Scientist: The target is a Streptomyces antitoxin of the YwqK toxin-antitoxin family: MKTRIEEDDCDFGDDMLVYHNGEPLTGEVVTRDAEGRMISLVHYVGGITSGPQTHWYADGSKKTEGTVMRGEAVGEWRSWHANGQLSEYTLFSQHGEYMRRQRWDKDGNLTVDKSYTA

The starting minibinder, 65 residues long, is: QSEEEEIIERIRKRAERFKKRKAGSSSSPRVFIFNIKGGVYPFSLNPSSSDVEAAIARVLERLRQ

Where do they meet?

Colleague: The binder's first strand pairs with target G71, A73 and G96, beside hydrophobic V68, W77, F92 and Y98. Its first helix covers target F12 and M16, and its loops approach target E7, E72 and E97. Nothing here is measured in a lab; both structures and outcomes are computed. Each mutant is compared with the template, the best design so far.

Scientist: Binder V31 lies against target F92 and Y98, and binder V40 against target H55. What affinity change is expected for V31A/V40M?

Colleague: A decrease, with no reliable placement of the binder. Alanine may underfill the aromatic patch, or methionine may crowd the histidine.

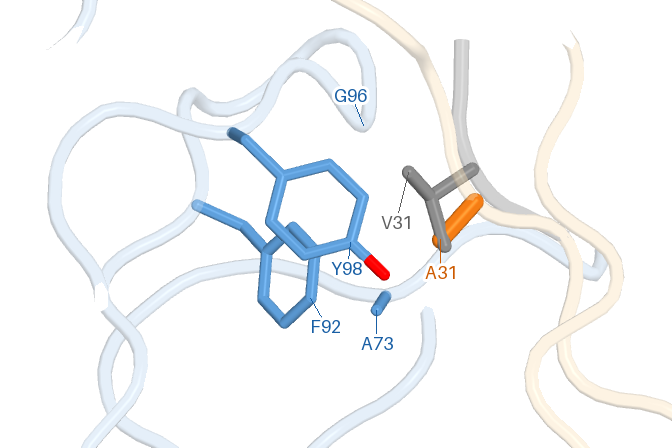
V31A near target F92 and Y98, with the old side chain gray, the new one orange and target residues blue. In every panel, a dashed line is a polar contact in that particular model; the text follows the consensus of the predictions, so the two can differ.

Scientist: Binder R17 touches target M16, K37's backbone hydrogen-bonds to target E7, and A55 has no steady contact. Does R17Q/K37R/A55L make the binder less sticky?

Colleague: No, it is predicted to be stickier, and becomes the template. R37 keeps the backbone bond and adds salt bridges to target E7 and D8, while Q17 only grazes target M16 and L55 stays clear. Arginine's broad charged tip plausibly suits that acidic pair, though its share isn't isolated.

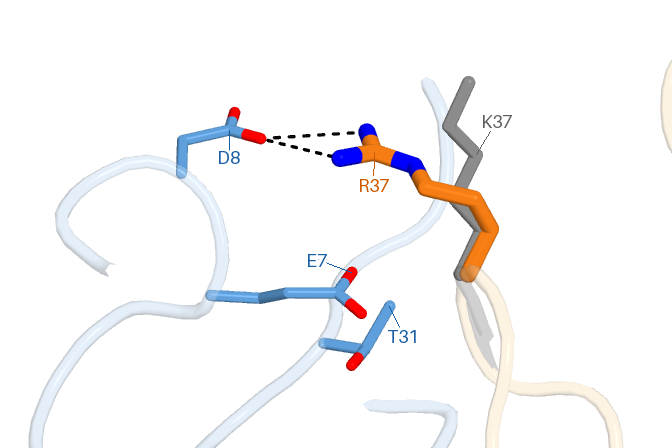
K37R beside target E7 and D8.

Scientist: Binder loop residue S28 rests against target E97; F34 and S48 lack steady contacts in this template. Is S28R/F34L/S48K expected to increase affinity?

Colleague: No change is expected, so the template stays. R28 forms a salt bridge with target E97 and hydrogen-bonds to the backbone of target Y98 and Y116, yet these contacts bring no net gain.

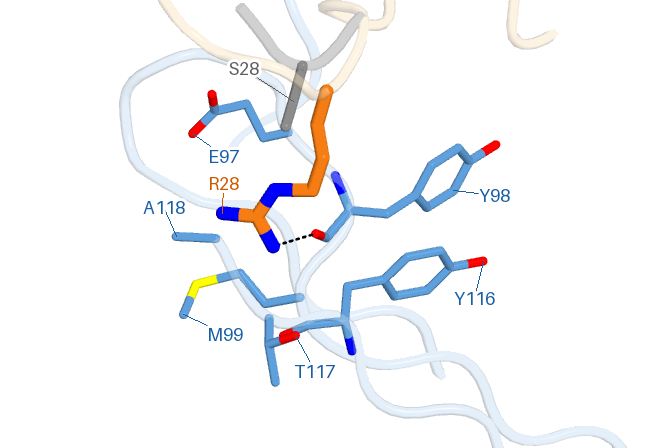
S28R with target E97, Y98 and Y116.

Scientist: What's the likely effect of E9D/S28R, pairing that replacement beside target E97 with one at a helix position that makes no steady contact?

Colleague: Likely no real change. R28 again bridges to target E97 and touches Y116. An exposed salt bridge may only just repay the cost of displacing water.

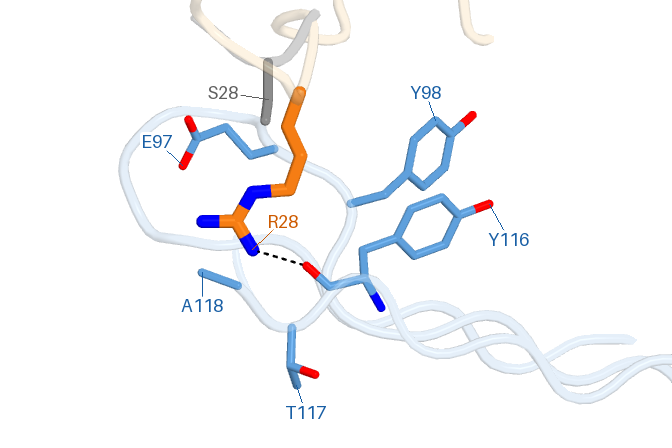
S28R near target E97 and Y116.

Scientist: Binder R14 touches target M16, I33 nestles among target V68, A73 and W77, and R62 sits near the like-charged target K63. Would R14E/I33T/R62Y be preferred over the template?

Colleague: No, the template is predicted to bind far better, and the mutant has no dependable pose. A smaller, polar threonine in that hydrophobic pocket is one suspect among the three.

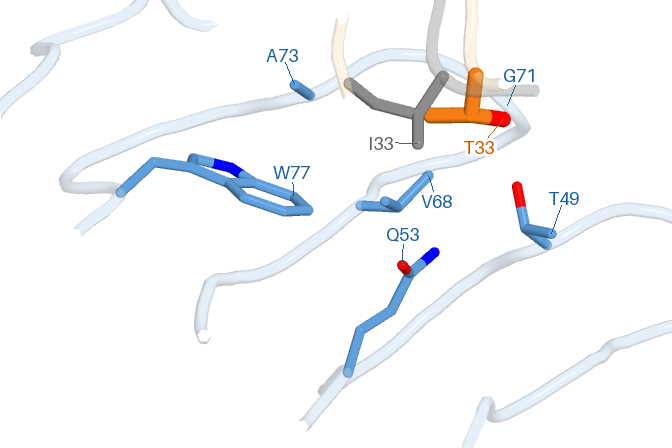
I33T among target V68, A73 and W77.

Scientist: Binder Y41 and S44, on the second strand, make no steady target contact. Is Y41F/S44A neutral for binding?

Colleague: No, it's predicted to be detrimental. Neither new residue engages the target, so the contacts don't explain it.

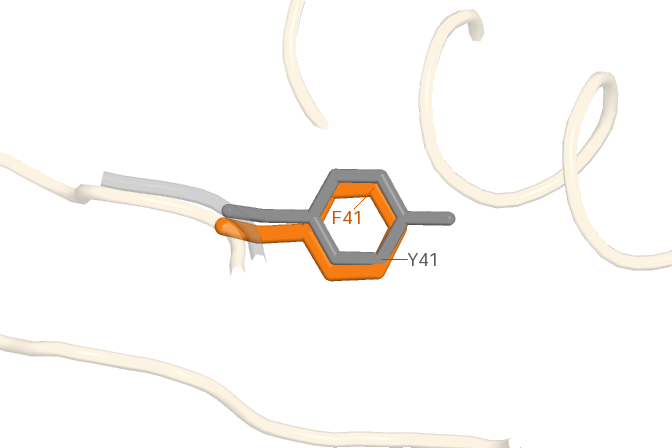
Y41F, with no target residue close enough to draw.

Scientist: Binder R10 leans on target F12, and R30 forms a salt bridge with target E72. How is affinity expected to change with R10E/R30E?

Colleague: A large decrease, without a trustworthy pose. Both reverse a charge, and E30 would presumably repel target E72.

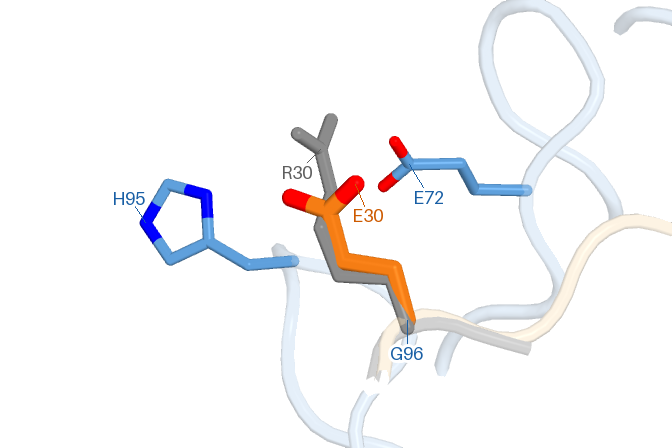
R30E near target E72 and H95.

Scientist: Q17R/R30Q/V31L alters the binder's light touch on target M16, its bridge to target E72, and its contact with target F92 and Y98. Is it less sticky?

Colleague: Yes, much less in the prediction, and its placement is uncertain. Glutamine cannot form the salt bridge, and leucine may fit the strand less well than beta-branched valine.

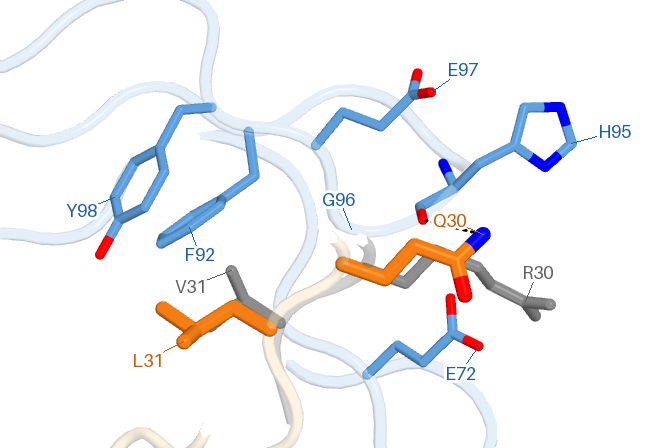
V31L and R30Q near target E72, F92 and Y98.

Scientist: Binder R10 contacts target F12, F32 lies over target G71 and E72, and P42 brushes target Y98. Should R10I/F32D/P42A raise affinity?

Colleague: No; a steep fall is expected, with no convincing pose. Aspartate would replace a broad ring with a negative charge beside target E72, which may contribute.

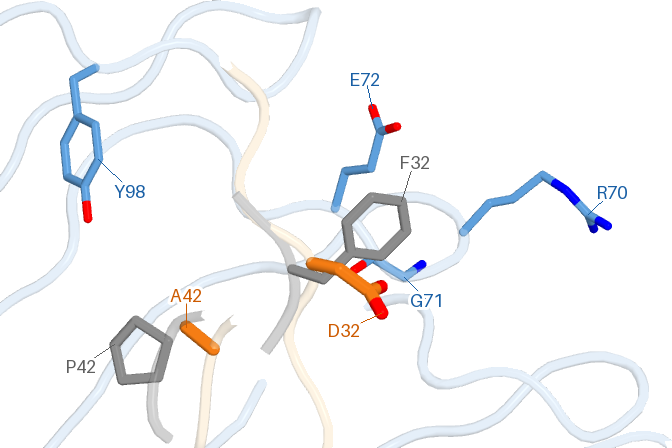
F32D and P42A near target G71, E72 and Y98.

Scientist: Binder V31 meets target F92 and Y98, P42 skims that tyrosine, and G38 lightly touches target residues including S40 and H55. What's the likely effect of V31W/G38S/P42V?

Colleague: Likely a large loss in binding, with the pose unresolved. Tryptophan may be too bulky here, and losing glycine could strain the binder's turn.

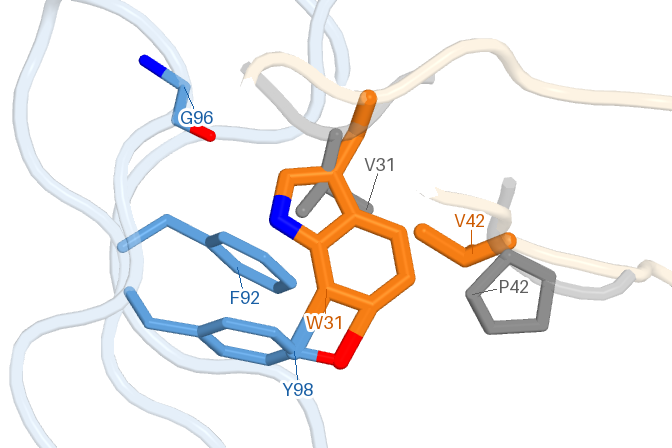
V31W and P42V near target F92 and Y98.

Scientist: Would R30E/P42N, changing the binder's bridge to target E72 and its slight contact with target Y98, engage the target better?

Colleague: No, the predictions strongly favor the template and cannot place this mutant reliably. Charge repulsion is again plausible, although the proline could matter too.

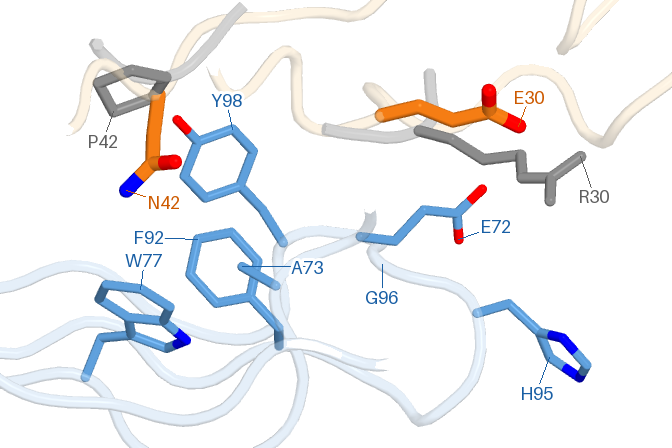
R30E and P42N near target E72, H95 and Y98.

Scientist: Binder S28 adjoins target E97, and I33 occupies the pocket of target V68, A73 and W77. Is S28V/I33L a neutral change?

Colleague: No, it's predicted to be very detrimental. Yet L33 keeps the pocket contacts and the backbone bond to target G71, and V28 touches target E97, Y98 and Y116. The contacts leave this loss unexplained.

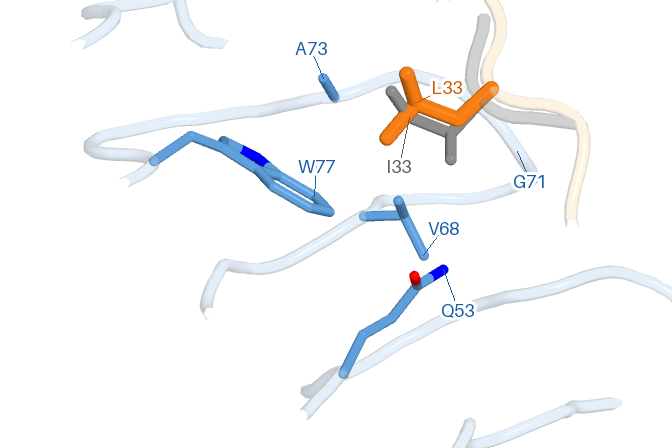
I33L among target V68, A73 and W77.

Scientist: What affinity change is expected from S28F/P42A, at the binder positions touching target E97 and, faintly, Y98?

Colleague: A large decrease, with no credible pose. Phenylalanine may suit the acidic neighbor poorly, or proline may be needed to shape the binder; every mutant lacking it has fared badly.

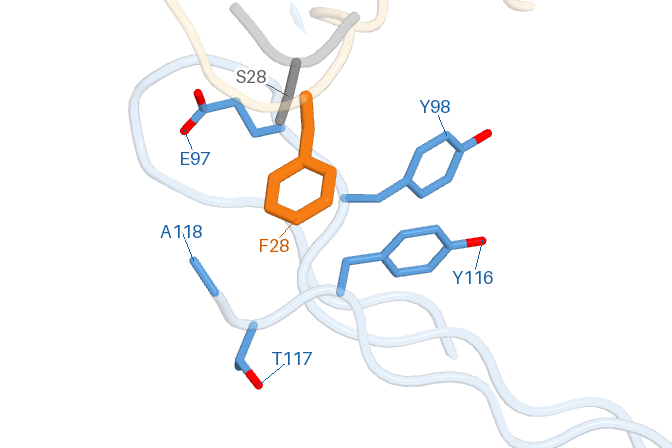
S28F near target E97, Y98 and Y116.

Scientist: Binder V31 sits against target F92 and Y98, while R37 bridges to target E7 and D8. Does V31L/R37I reduce stickiness?

Colleague: Yes, sharply, according to the prediction, which finds no firm pose. Isoleucine cannot make those salt bridges, and leucine may again fit poorly.

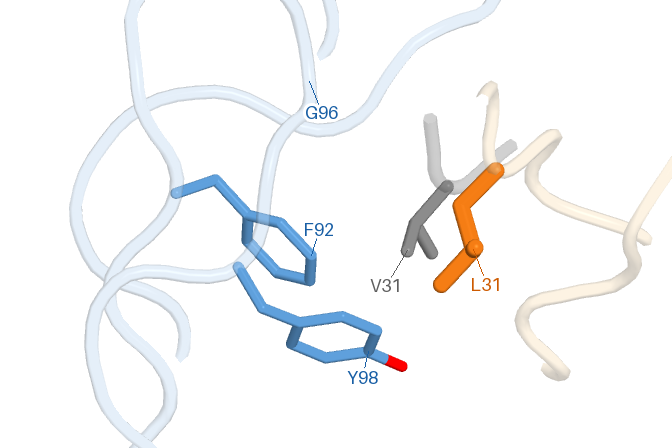
V31L near target F92, G96 and Y98.

Scientist: Neither binder S44 nor P47, in the following loop, steadily contacts the target. Is S44A/P47A expected to increase affinity?

Colleague: Yes, an increase is expected, and this is the new template. Neither alanine engages the target, but binder R14 gains a hydrogen bond to target M16's backbone, and binder F32 leaves target E72. The effect is probably indirect. S44A also appeared in a losing mutant, so its own part is unclear.

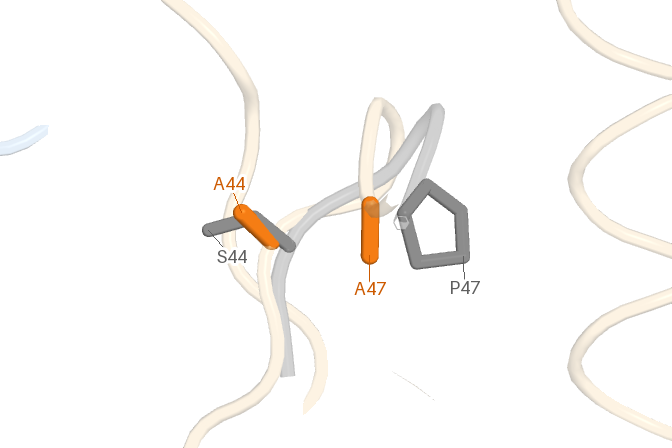
S44A and P47A, with no target residue close enough to draw.

Scientist: Binder R30 bridges to target E72, V31 contacts target F92 and Y98, and F32 covers target G71. What's the likely effect of R30H/V31M/F32N?

Colleague: Likely a large loss, with the binder's position in doubt. Changing consecutive residues may unsettle the strand pairing while weakening the charge attraction.

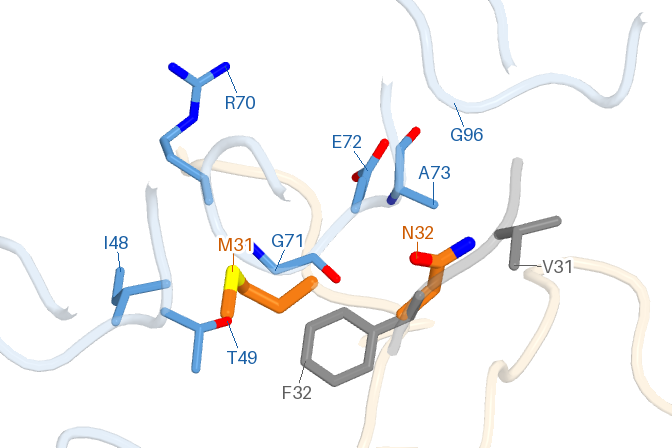
V31M and F32N near target G71, E72 and A73, with the mutant laid onto the earlier design's pose.

Scientist: Binder S28 still touches target E97, and second-strand F43 has no steady contact. Would S28R/F43L be preferred over the template?

Colleague: Yes, it is predicted to bind better and becomes the template. R28 bridges to target E97 and lies along Y116, T117 and A118. Binder P29 gains a backbone bond to target Y98, while binder V31 loses its bond to target G96. S28R brought no net gain before, so F43L or the newer template may be helping the loop settle.

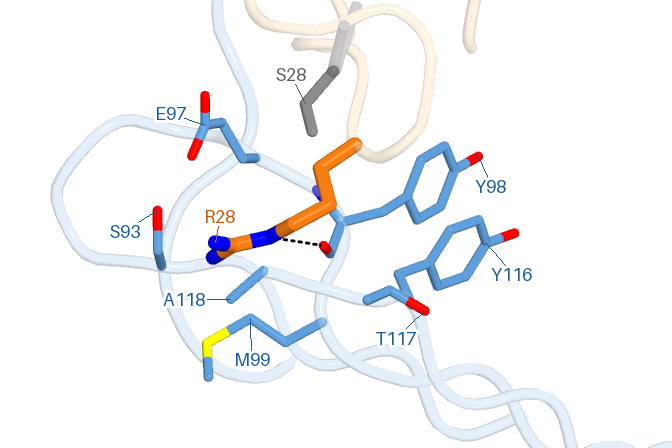
S28R with target E97, Y116, T117 and A118.

Scientist: Binder S27 hydrogen-bonds to target T117's backbone, and helix residue A15 has no steady contact. Is A15V/S27G neutral?

Colleague: No, it's predicted to be detrimental. G27 loses that bond, and binder R21 loses a salt bridge to target E72, despite some new contacts elsewhere. Glycine may loosen the loop, though valine could also disturb the helix.

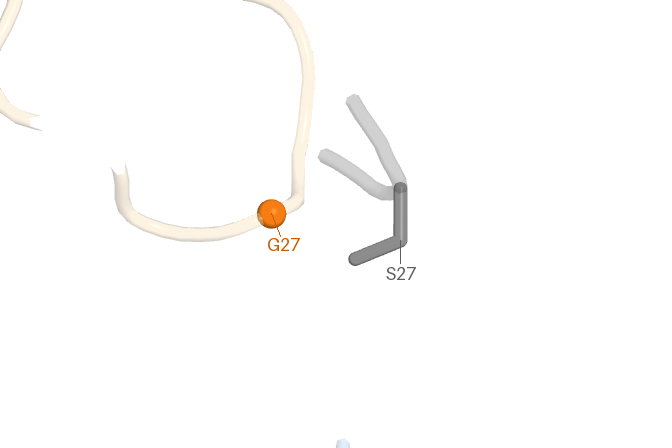
S27G, with the old binder laid onto the new pose and no target residue close enough to draw.

Scientist: Which design comes out best?

Colleague: The one carrying R17Q/S28R/K37R/F43L/S44A/P47A/A55L, with a confidently modelled interface and far better predicted binding than the start: QSEEEEIIERIRKRAEQFKKRKAGSSSRPRVFIFNIRGGVYPLALNASSSDVEALIARVLERLRQ

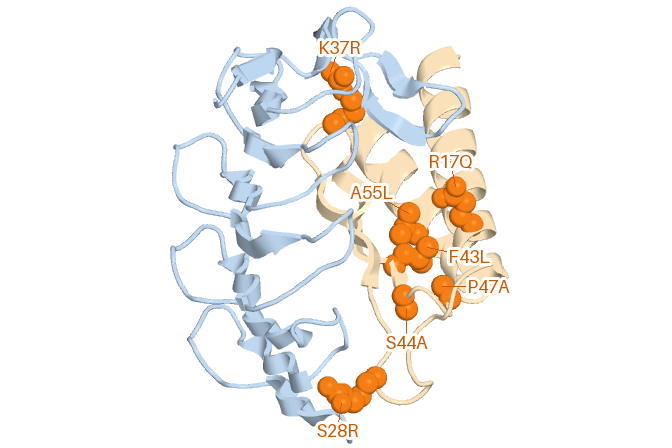
The final complex, with the target pale blue, the binder pale orange and side chains that differ from the start as orange spheres.

Scientist: What does this target want from a binder?

Colleague: The predictions favor a strand paired with target G71 and A73, carrying valine at binder 31 against target F92 and Y98, phenylalanine at 32 over target G71, and isoleucine at 33 in the pocket by target W77. Around it they favor arginines: binder 28 for target E97, 21 and 30 for target E72, and 37 for target E7 and D8. Binder S27 supplies a hydrogen bond, and the first helix covers target F12 and M16.

They argue against resizing binder 31 or 33, putting acids at 30 or 32, and removing R37 or P42. Every mutant combines replacements, so each preference is an inference.